The target is subunit 5 of the actin-related protein 2/3 complex, the assembly that nucleates branched actin filaments.

Target sequence: MLRAFHAALRNSPVNTKNQAVKERAQGVVLKVLTNFKSSEIEQAVQSLDRNGIDLLMKYIYKGFEKPTENSSAVLLQWHEKALAVGGLGSIIRVLTARKTV

The site is mostly helical, combining nonpolar and aromatic side chains such as Y61, F64, L88, I92 and L95 with charged ones such as K62 and E65. The binder is a nanobody, numbered sequentially along its chain rather than by an antibody scheme.

Starting nanobody: QVQLVESGGGSVQAGGSLRLSCAASGRISSFNLVAWFRQAPGKERENVAVILIKFGRPYYAESVKGRFTISRDNAKNTVYLQMNSLKPEDTAVYYCAAVRFDFDDDDYDGEFFYWGQGTQVTVSS

Predicted structure:
């Protein structure tokens, strides 16, 4: 799980305008996030550096806007843990960034 | 074009309370979040509280946790900041900000952040 999590974030297509590529990457990330047990989320979040936290937050917010099959409940758990590490500043950085996922 | 108008600022003695309002000209349900910031003289602007509009989920800076409450009223297109147990350190201009981000339009270079004009809060000893 943790290796798949890091791999999904490492390969994020933030420098492309190809929406099909971005949507496929979002789908991969969301599937990885939903496969974690609730007890495992904190450790996974704590394994990320600041750039990783910001990237995870971008995927969380995109998933809030385009929910799938009750994904919002899972994403709220991830958001809570990510915010605990990244602080309120991470929210603003993510939502004002020029490049999106 | 969205406009945000803060109100409810003023002067109060330490230990007192104020309730700030942030009224939006459009539907607040269209925002990802609304946030309160503050800026004291000679200091950098800091984020005080955030509410995720879709879920009503609030988050706070440690310096205000337990004393401040952010809430929303979608019917009135308004976000509130209830400030209790005020301290002189809370003296600042308070700004509301809202974020609307369109994940489907990567070519849009317009504004994602909408700011109010600010409201002064002064807490005296």
């Amino acid at each position: 799980m943790l290796r798949a999590f890091h791999a999904a974030l490492r390969n994020s297509p933030v420098n492309t305008k190809n929406q099909a590529v971005k949507e496929r990457a979002q789908g991969v990330v969301l599937k990885v996030l939903t496969n974690f047990k609730s007890s495992e989320i904190e450790q996974a979040v704590q394994s990320l550096d600041r750039n990783g936290i910001d990237l995870l937050m971008k995927y969380i917010y995109k998933g809030f806007e385009k929910p799938t099959e009750n994904s919002s409940a899972v994403l709220l758990q991830w958001h809570e843990k990510a915010l605990a590490v990244g602080g309120l500043g991470s929210i603003i950085r993510v939502l004002t960034a020029r490049k999106t996922v | 074009q969205v406009q945000l108008v803060e109100s409810g600022g003023g002067s109060v003695q330490a230990g007192g309370s104020l309730r700030l309002s942030c009224a939006a000209s459009g539907r607040i349900s269209s925002f990802n979040l609304v946030a309160w910031f503050r800026q004291a003289p000679g200091k950098e602007r800091e984020n005080v509280a955030v509410i995720l509009i879709k879920f009503g989920r609030p988050y706070y800076a440690e310096s205000v946790k337990g004393r401040f409450t952010i809430s929303r009223d979608n019917a009135k297109n308004t976000v509130y900041l209830q400030m209790n147990s005020l301290k002189p350190e809370d003296t600042a201009v308070y700004y509301c900000a809202a974020v609307r981000f369109d994940f489907d339009d990567d070519d849009y270079d317009g504004e994602f952040f909408y700011w109010g004009q600010g409201t002064q809060v002064t807490v005296s000893s």

All structures here are computed, and each verdict rests on a prediction of the interface, not on measured affinity.

## Step 1: Y59K

With Y59K in CDR2, the nanobody is less likely to bind, by the model, than the starting design. The tyrosine hydrogen-bonds to the target's H79 and rests against H79 and L83. Lysine offers no ring to do the same, and the variant cannot be placed reliably. The starting design remains the running best.

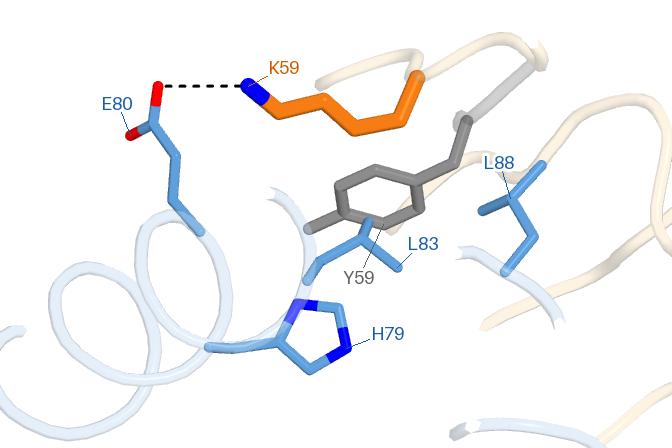
Y59K near the target's H79, E80, L83 and L88, with the old side chain gray, the new one orange and target residues blue. Each close-up shows one of several predicted models, with close polar atoms joined by dashes; only those that persist from model to model count as bonds in the text.

## Step 2: L33I and F101Y

Together, L33I in CDR1 and F101Y in CDR3 make binding more likely in the model, and both are carried forward. Leucine touches the target's L95, whereas isoleucine also reaches I91 and I92. Residue 101 stays against the target's T100, and the binder's R57 loses its salt bridge to E80. Broader nonpolar contact may help, but neither mutation is tested alone.

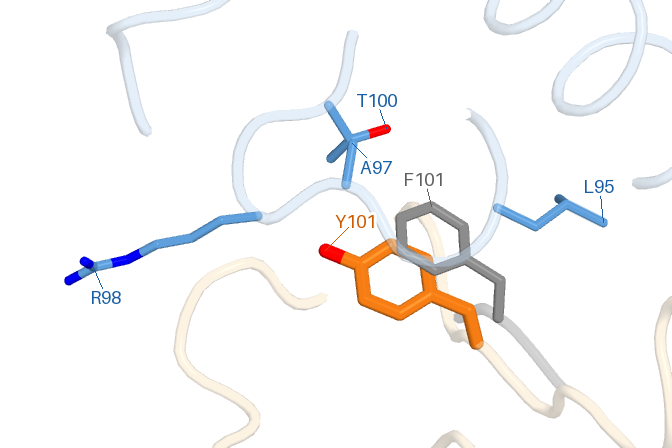
F101Y beside the target's L95, A97, R98 and T100.

## Step 3: D104Y

D104Y in CDR3 raises the predicted likelihood of binding and joins the running best. Aspartate's salt bridge to the target's K66 gives way to a tyrosine that lies against K62 and K66 and hydrogen-bonds to Q26. Lysines have long hydrocarbon stems, which plausibly suit a ring. Elsewhere, the binder's R57 regains its salt bridge and F103 meets the target's T100, although D102 comes near the like-charged E65.

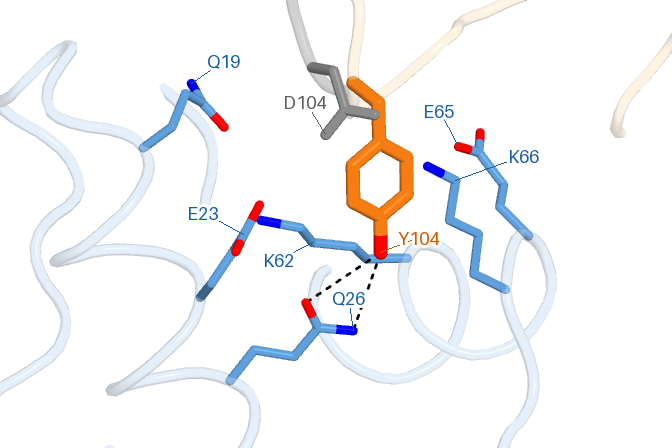
D104Y among the target's Q19, E23, Q26, K62, E65 and K66.

## Step 4: L52V

L52V in CDR2 leaves the nanobody far less likely to bind, by the model, and is dropped. Leucine sits against the target's Y61 and H79. With valine the binding pose becomes uncertain, perhaps because the shorter side chain cannot span these rings.

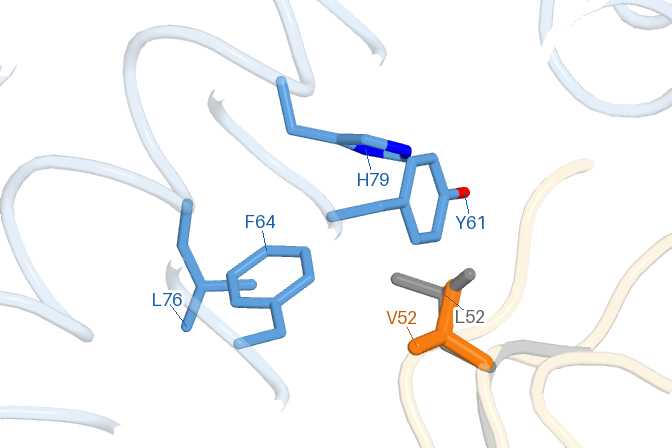
L52V with the target's Y61, F64, L76 and H79.

## Step 5: K54V and Y101F

The model rates K54V in CDR2 plus Y101F in CDR3 as less likely to bind, so neither is kept. Lysine hydrogen-bonds to the backbone of the target's F64, while valine finds no lasting partner. Residue 101 leaves the target's T100 and only grazes E65 and L95. Either loss could account for the decline.

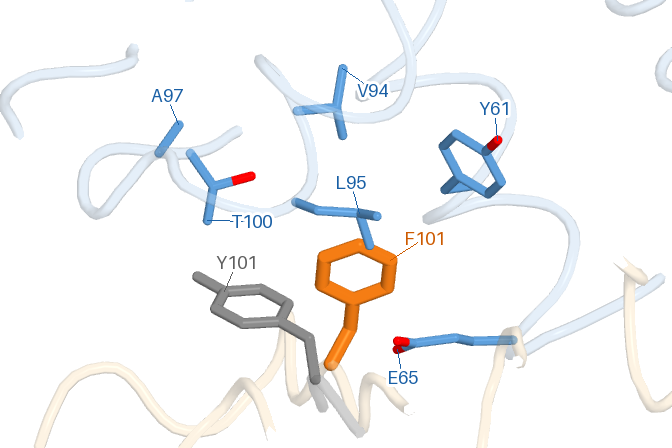
Y101F near the target's Y61, E65, V94, L95, A97 and T100.

## Step 6: Y59E

Y59E makes binding far less likely in the model, and tyrosine stays. The ring that meets the target's H79 and L83 is gone, and no dependable pose emerges. Since both positive and negative replacements fare poorly, the position probably needs tyrosine's flat surface and hydroxyl more than a charge.

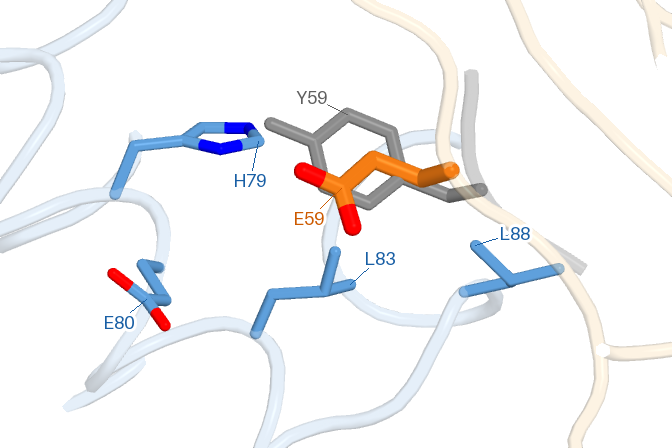
Y59E beside the target's H79, E80, L83 and L88.

## Step 7: F55Y and Y59I

Combining F55Y and Y59I in CDR2 sharply lowers the predicted chance of binding, and the pair is discarded. The first adds a hydroxyl to a ring lying against the target's F64, S72 and L76. The second removes the ring and hydrogen bond at H79. The model cannot settle on a pose, and the two effects cannot be separated.

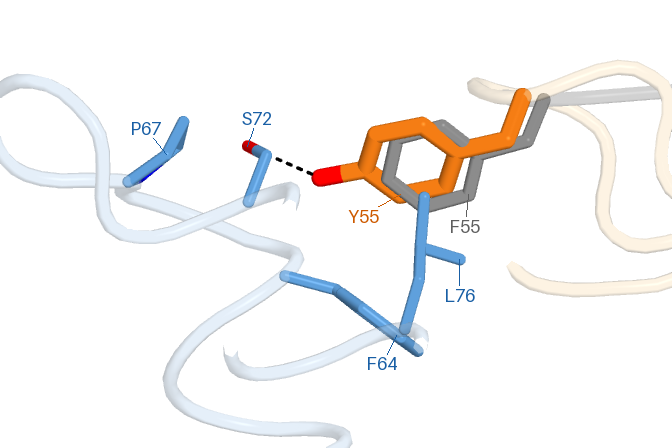
F55Y with the target's F64, P67, S72 and L76.

## Step 8: I33N

With I33N, the design is much less likely to bind, by the model, so isoleucine is retained. Asparagine still touches the target's L95 and adds packing and a hydrogen bond at Y61. However, the binder's F103 loses the target's L95, and F112 loses T96. The new bond apparently does not repay placing an amide against a nonpolar patch.

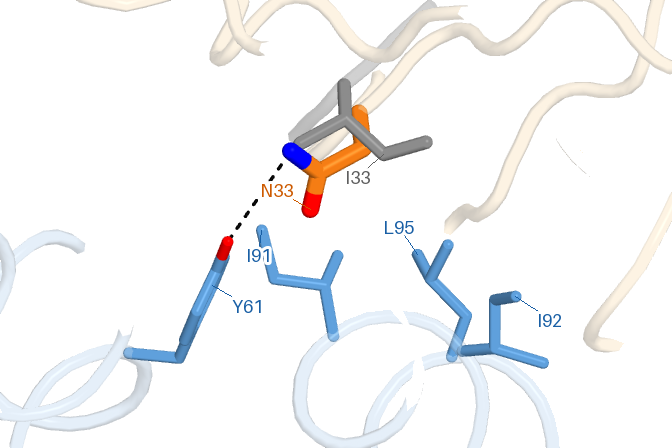
I33N among the target's Y61, I91, I92 and L95.

## Step 9: F113L

F113L in CDR3 gives a design that the model finds more likely to bind, and it becomes the running best. Phenylalanine contacts the target's I92 and T96, while leucine here contacts only I92. A smaller side chain may fit more comfortably, though the contacts alone do not explain the gain.

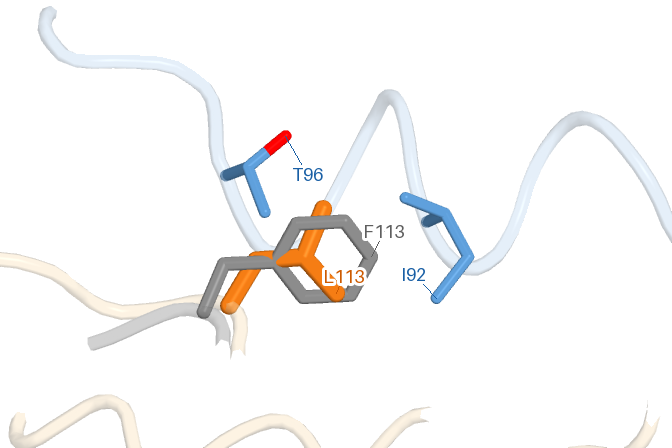
F113L next to the target's I92 and T96.

## Step 10: F112M

After F112M in CDR3, the modelled likelihood of binding is about the same, and the running best stands. Methionine keeps phenylalanine's contact with the target's T96 but not with R98, and the binder's L52 slips off Y61. A ring seems dispensable at 112.

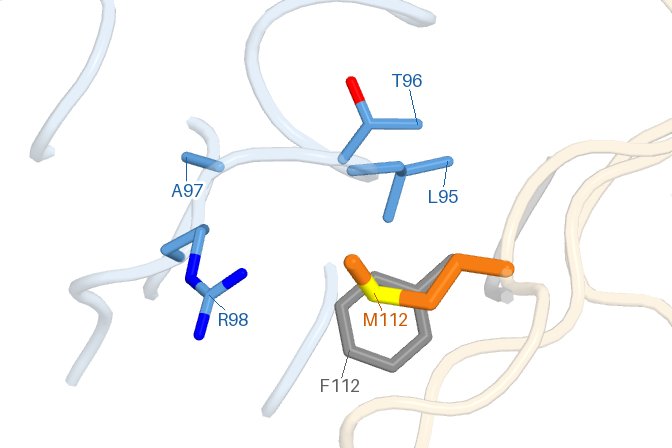
F112M near the target's L95, T96, A97 and R98.

## Step 11: Y101F and Y108K

Paired in CDR3, Y101F and Y108K make the nanobody more likely to bind, by the model, and both are adopted. Residue 101 keeps its place on the target's T100. At 108, tyrosine has no consistent partner, and lysine just brushes the target's R98 and T100. These small differences do not explain the gain. Y101F also appears in the unfavorable pair of step 5, so its own effect remains unknown.

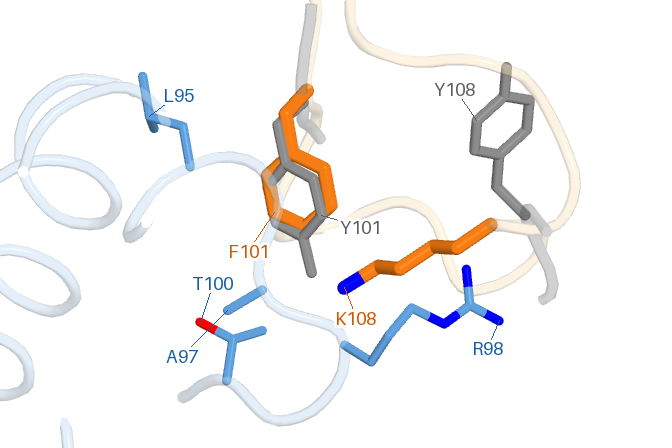
Y101F and Y108K with the target's L95, A97, R98 and T100.

## Step 12: E111D

E111D in CDR3 leaves the predicted chance of binding essentially unchanged and is not taken up. Neither acid makes persistent contact with the target, so shortening the side chain while keeping its charge presumably matters little.

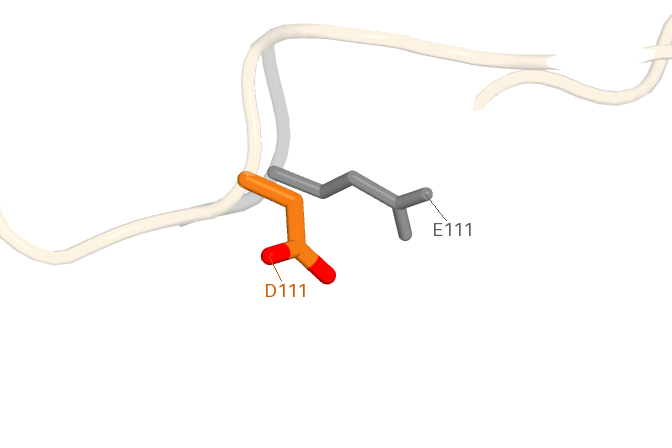
E111D, with no target residue close enough to be drawn.

## Step 13: L113W

By the model, L113W is far less likely to bind, and leucine stays. In this comparison both side chains touch the target's I92 and T96. Yet the binder's I33 loses the target's I91, and F103 loses T100 and V101. Gains by the binder's Y104 and D106, including a salt bridge from D106 to the target's K22, do not compensate. The order of leucine, phenylalanine, then tryptophan suggests that bulk here disturbs the surrounding fit.

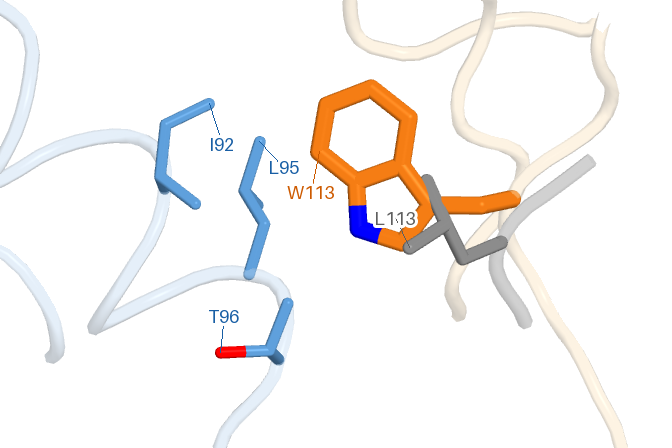
L113W beside the target's I92, L95 and T96.

## Step 14: F103R and D106G

F103R with D106G, both in CDR3, makes binding much less likely in the model, and neither is kept. The phenylalanine nestles among the target's Y61, K62, E65, L95, T100 and V101, with a backbone hydrogen bond to E65. The aspartate only skims Q19. The variant has no trustworthy pose, and although the lost ring is the likelier cause, glycine could also loosen the loop.

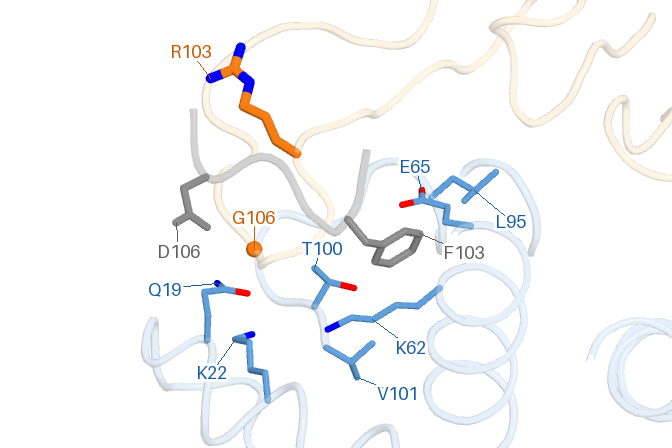
F103R and D106G laid onto the earlier design's pose, with the target's Q19, K22, K62, E65, L95, T100 and V101.

## Step 15: L52N

The predicted likelihood of binding falls steeply with L52N, which is set aside. Leucine now touches the target's Y61, F64 and H79, while the similarly sized but polar asparagine leaves the pose unresolved. Taken with valine, this suggests that the position needs both reach and nonpolar character.

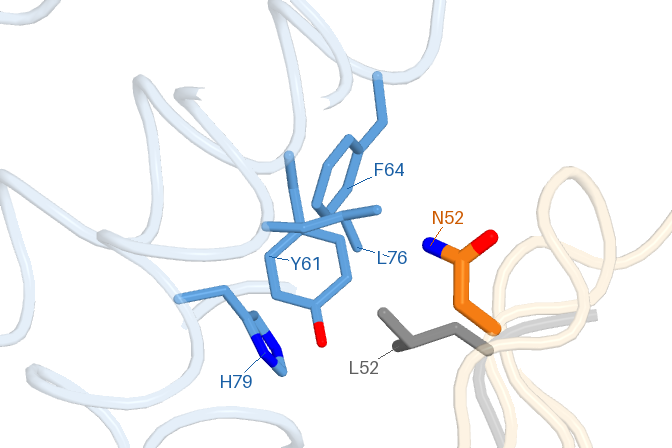
L52N among the target's Y61, F64, L76 and H79.

## Step 16: V50F

V50F in CDR2 is far less likely to bind, according to the model, so valine remains. Phenylalanine keeps valine's contacts with the target's L88 and I91 and adds L83. But the binder's L52 loses the target's F64 and H79, and F55 loses L76. The ring may push CDR2 out of place, a cost not offset by new salt bridges from the binder's D106 and D107 to the target's K22 and K17.

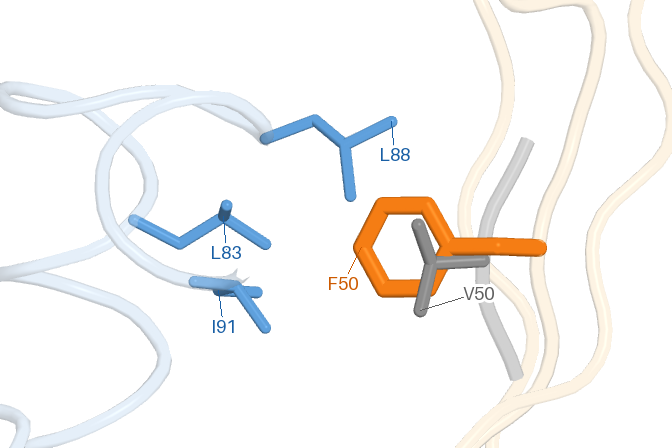
V50F against the target's L83, L88 and I91.

## Step 17: F103A

F103A on its own greatly reduces the modelled chance of binding and is dropped. Of phenylalanine's many target partners, alanine retains only K62. The binder's Y104 also loses the target's E23 and E65, and L52 loses F64. The binder's F101 reaches the target's L95, and D106 and D107 form salt bridges, but the ring at 103 appears to be an anchor they cannot replace.

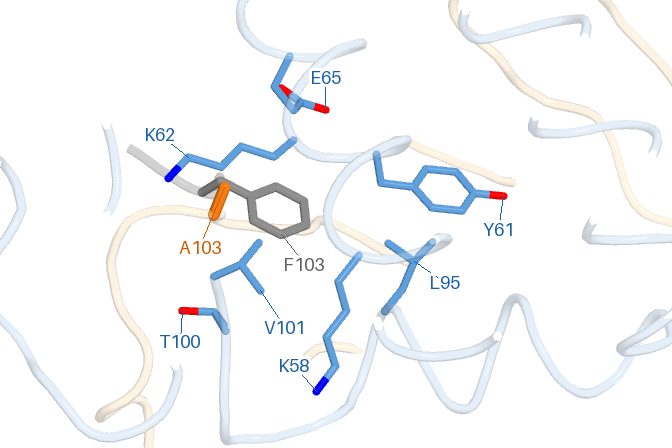
F103A with the target's K58, Y61, K62, E65, L95, T100 and V101.

## Step 18: F55L

With F55L, the model judges binding less likely, and phenylalanine is kept. Leucine holds on to the target's F64 but not S72 or L76, suggesting it is too small for this surface. The binder's L52, K54 and V99 lose contacts too, despite new ones from N32, D106 and K108.

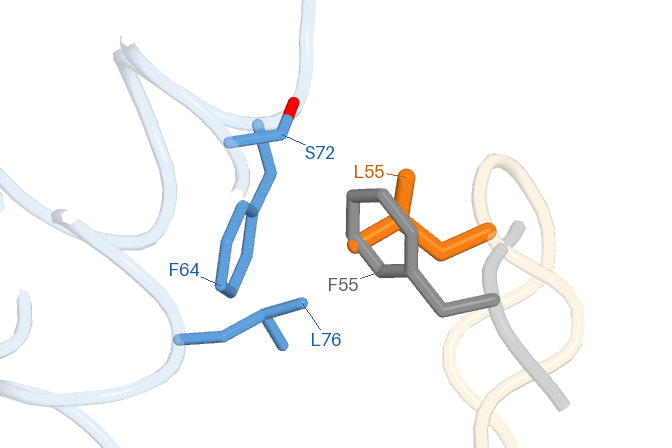
F55L beside the target's F64, S72 and L76.

## The resulting design

The best design overall comes from step 11 and carries L33I, D104Y, Y108K and F113L, with position 101 back to phenylalanine. By the model it is far more likely to bind than the starting design, although its predicted interface is only moderately confident.

Final nanobody: QVQLVESGGGSVQAGGSLRLSCAASGRISSFNIVAWFRQAPGKERENVAVILIKFGRPYYAESVKGRFTISRDNAKNTVYLQMNSLKPEDTAVYYCAAVRFDFYDDDKDGEFLYWGQGTQVTVSS

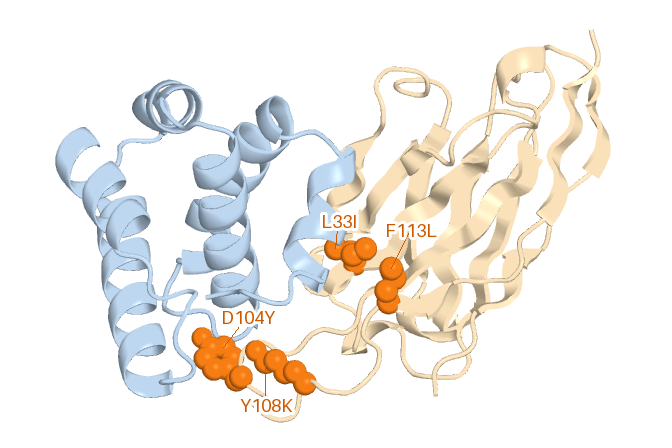
The whole final complex, with the target pale blue, the binder pale orange and the side chains that differ from the start as orange spheres.

## What the target wants

The predictions favor well-fitted nonpolar and aromatic side chains. In CDR3, they favor the F103 ring between the target's Y61, K62, L95 and T100, and tyrosine over aspartate at 104, against K62 and K66. In CDR2, they favor L52 among the target's Y61, F64 and H79, F55 across F64, S72 and L76, and Y59 at H79 and L83. The target's nonpolar stretch from L88 to L95 is best served by the binder's modestly sized I33, V50 and L113. Binder positions 111 and 112 tolerate the conservative changes tried.

The predictions disfavor polar side chains at binder positions 33 and 52, charge at 59, smaller side chains at 52, 55 and 103, and bulky rings at 50 and 113. Extra salt bridges to the target's K17 or K22 do not rescue designs that disturb the central packing.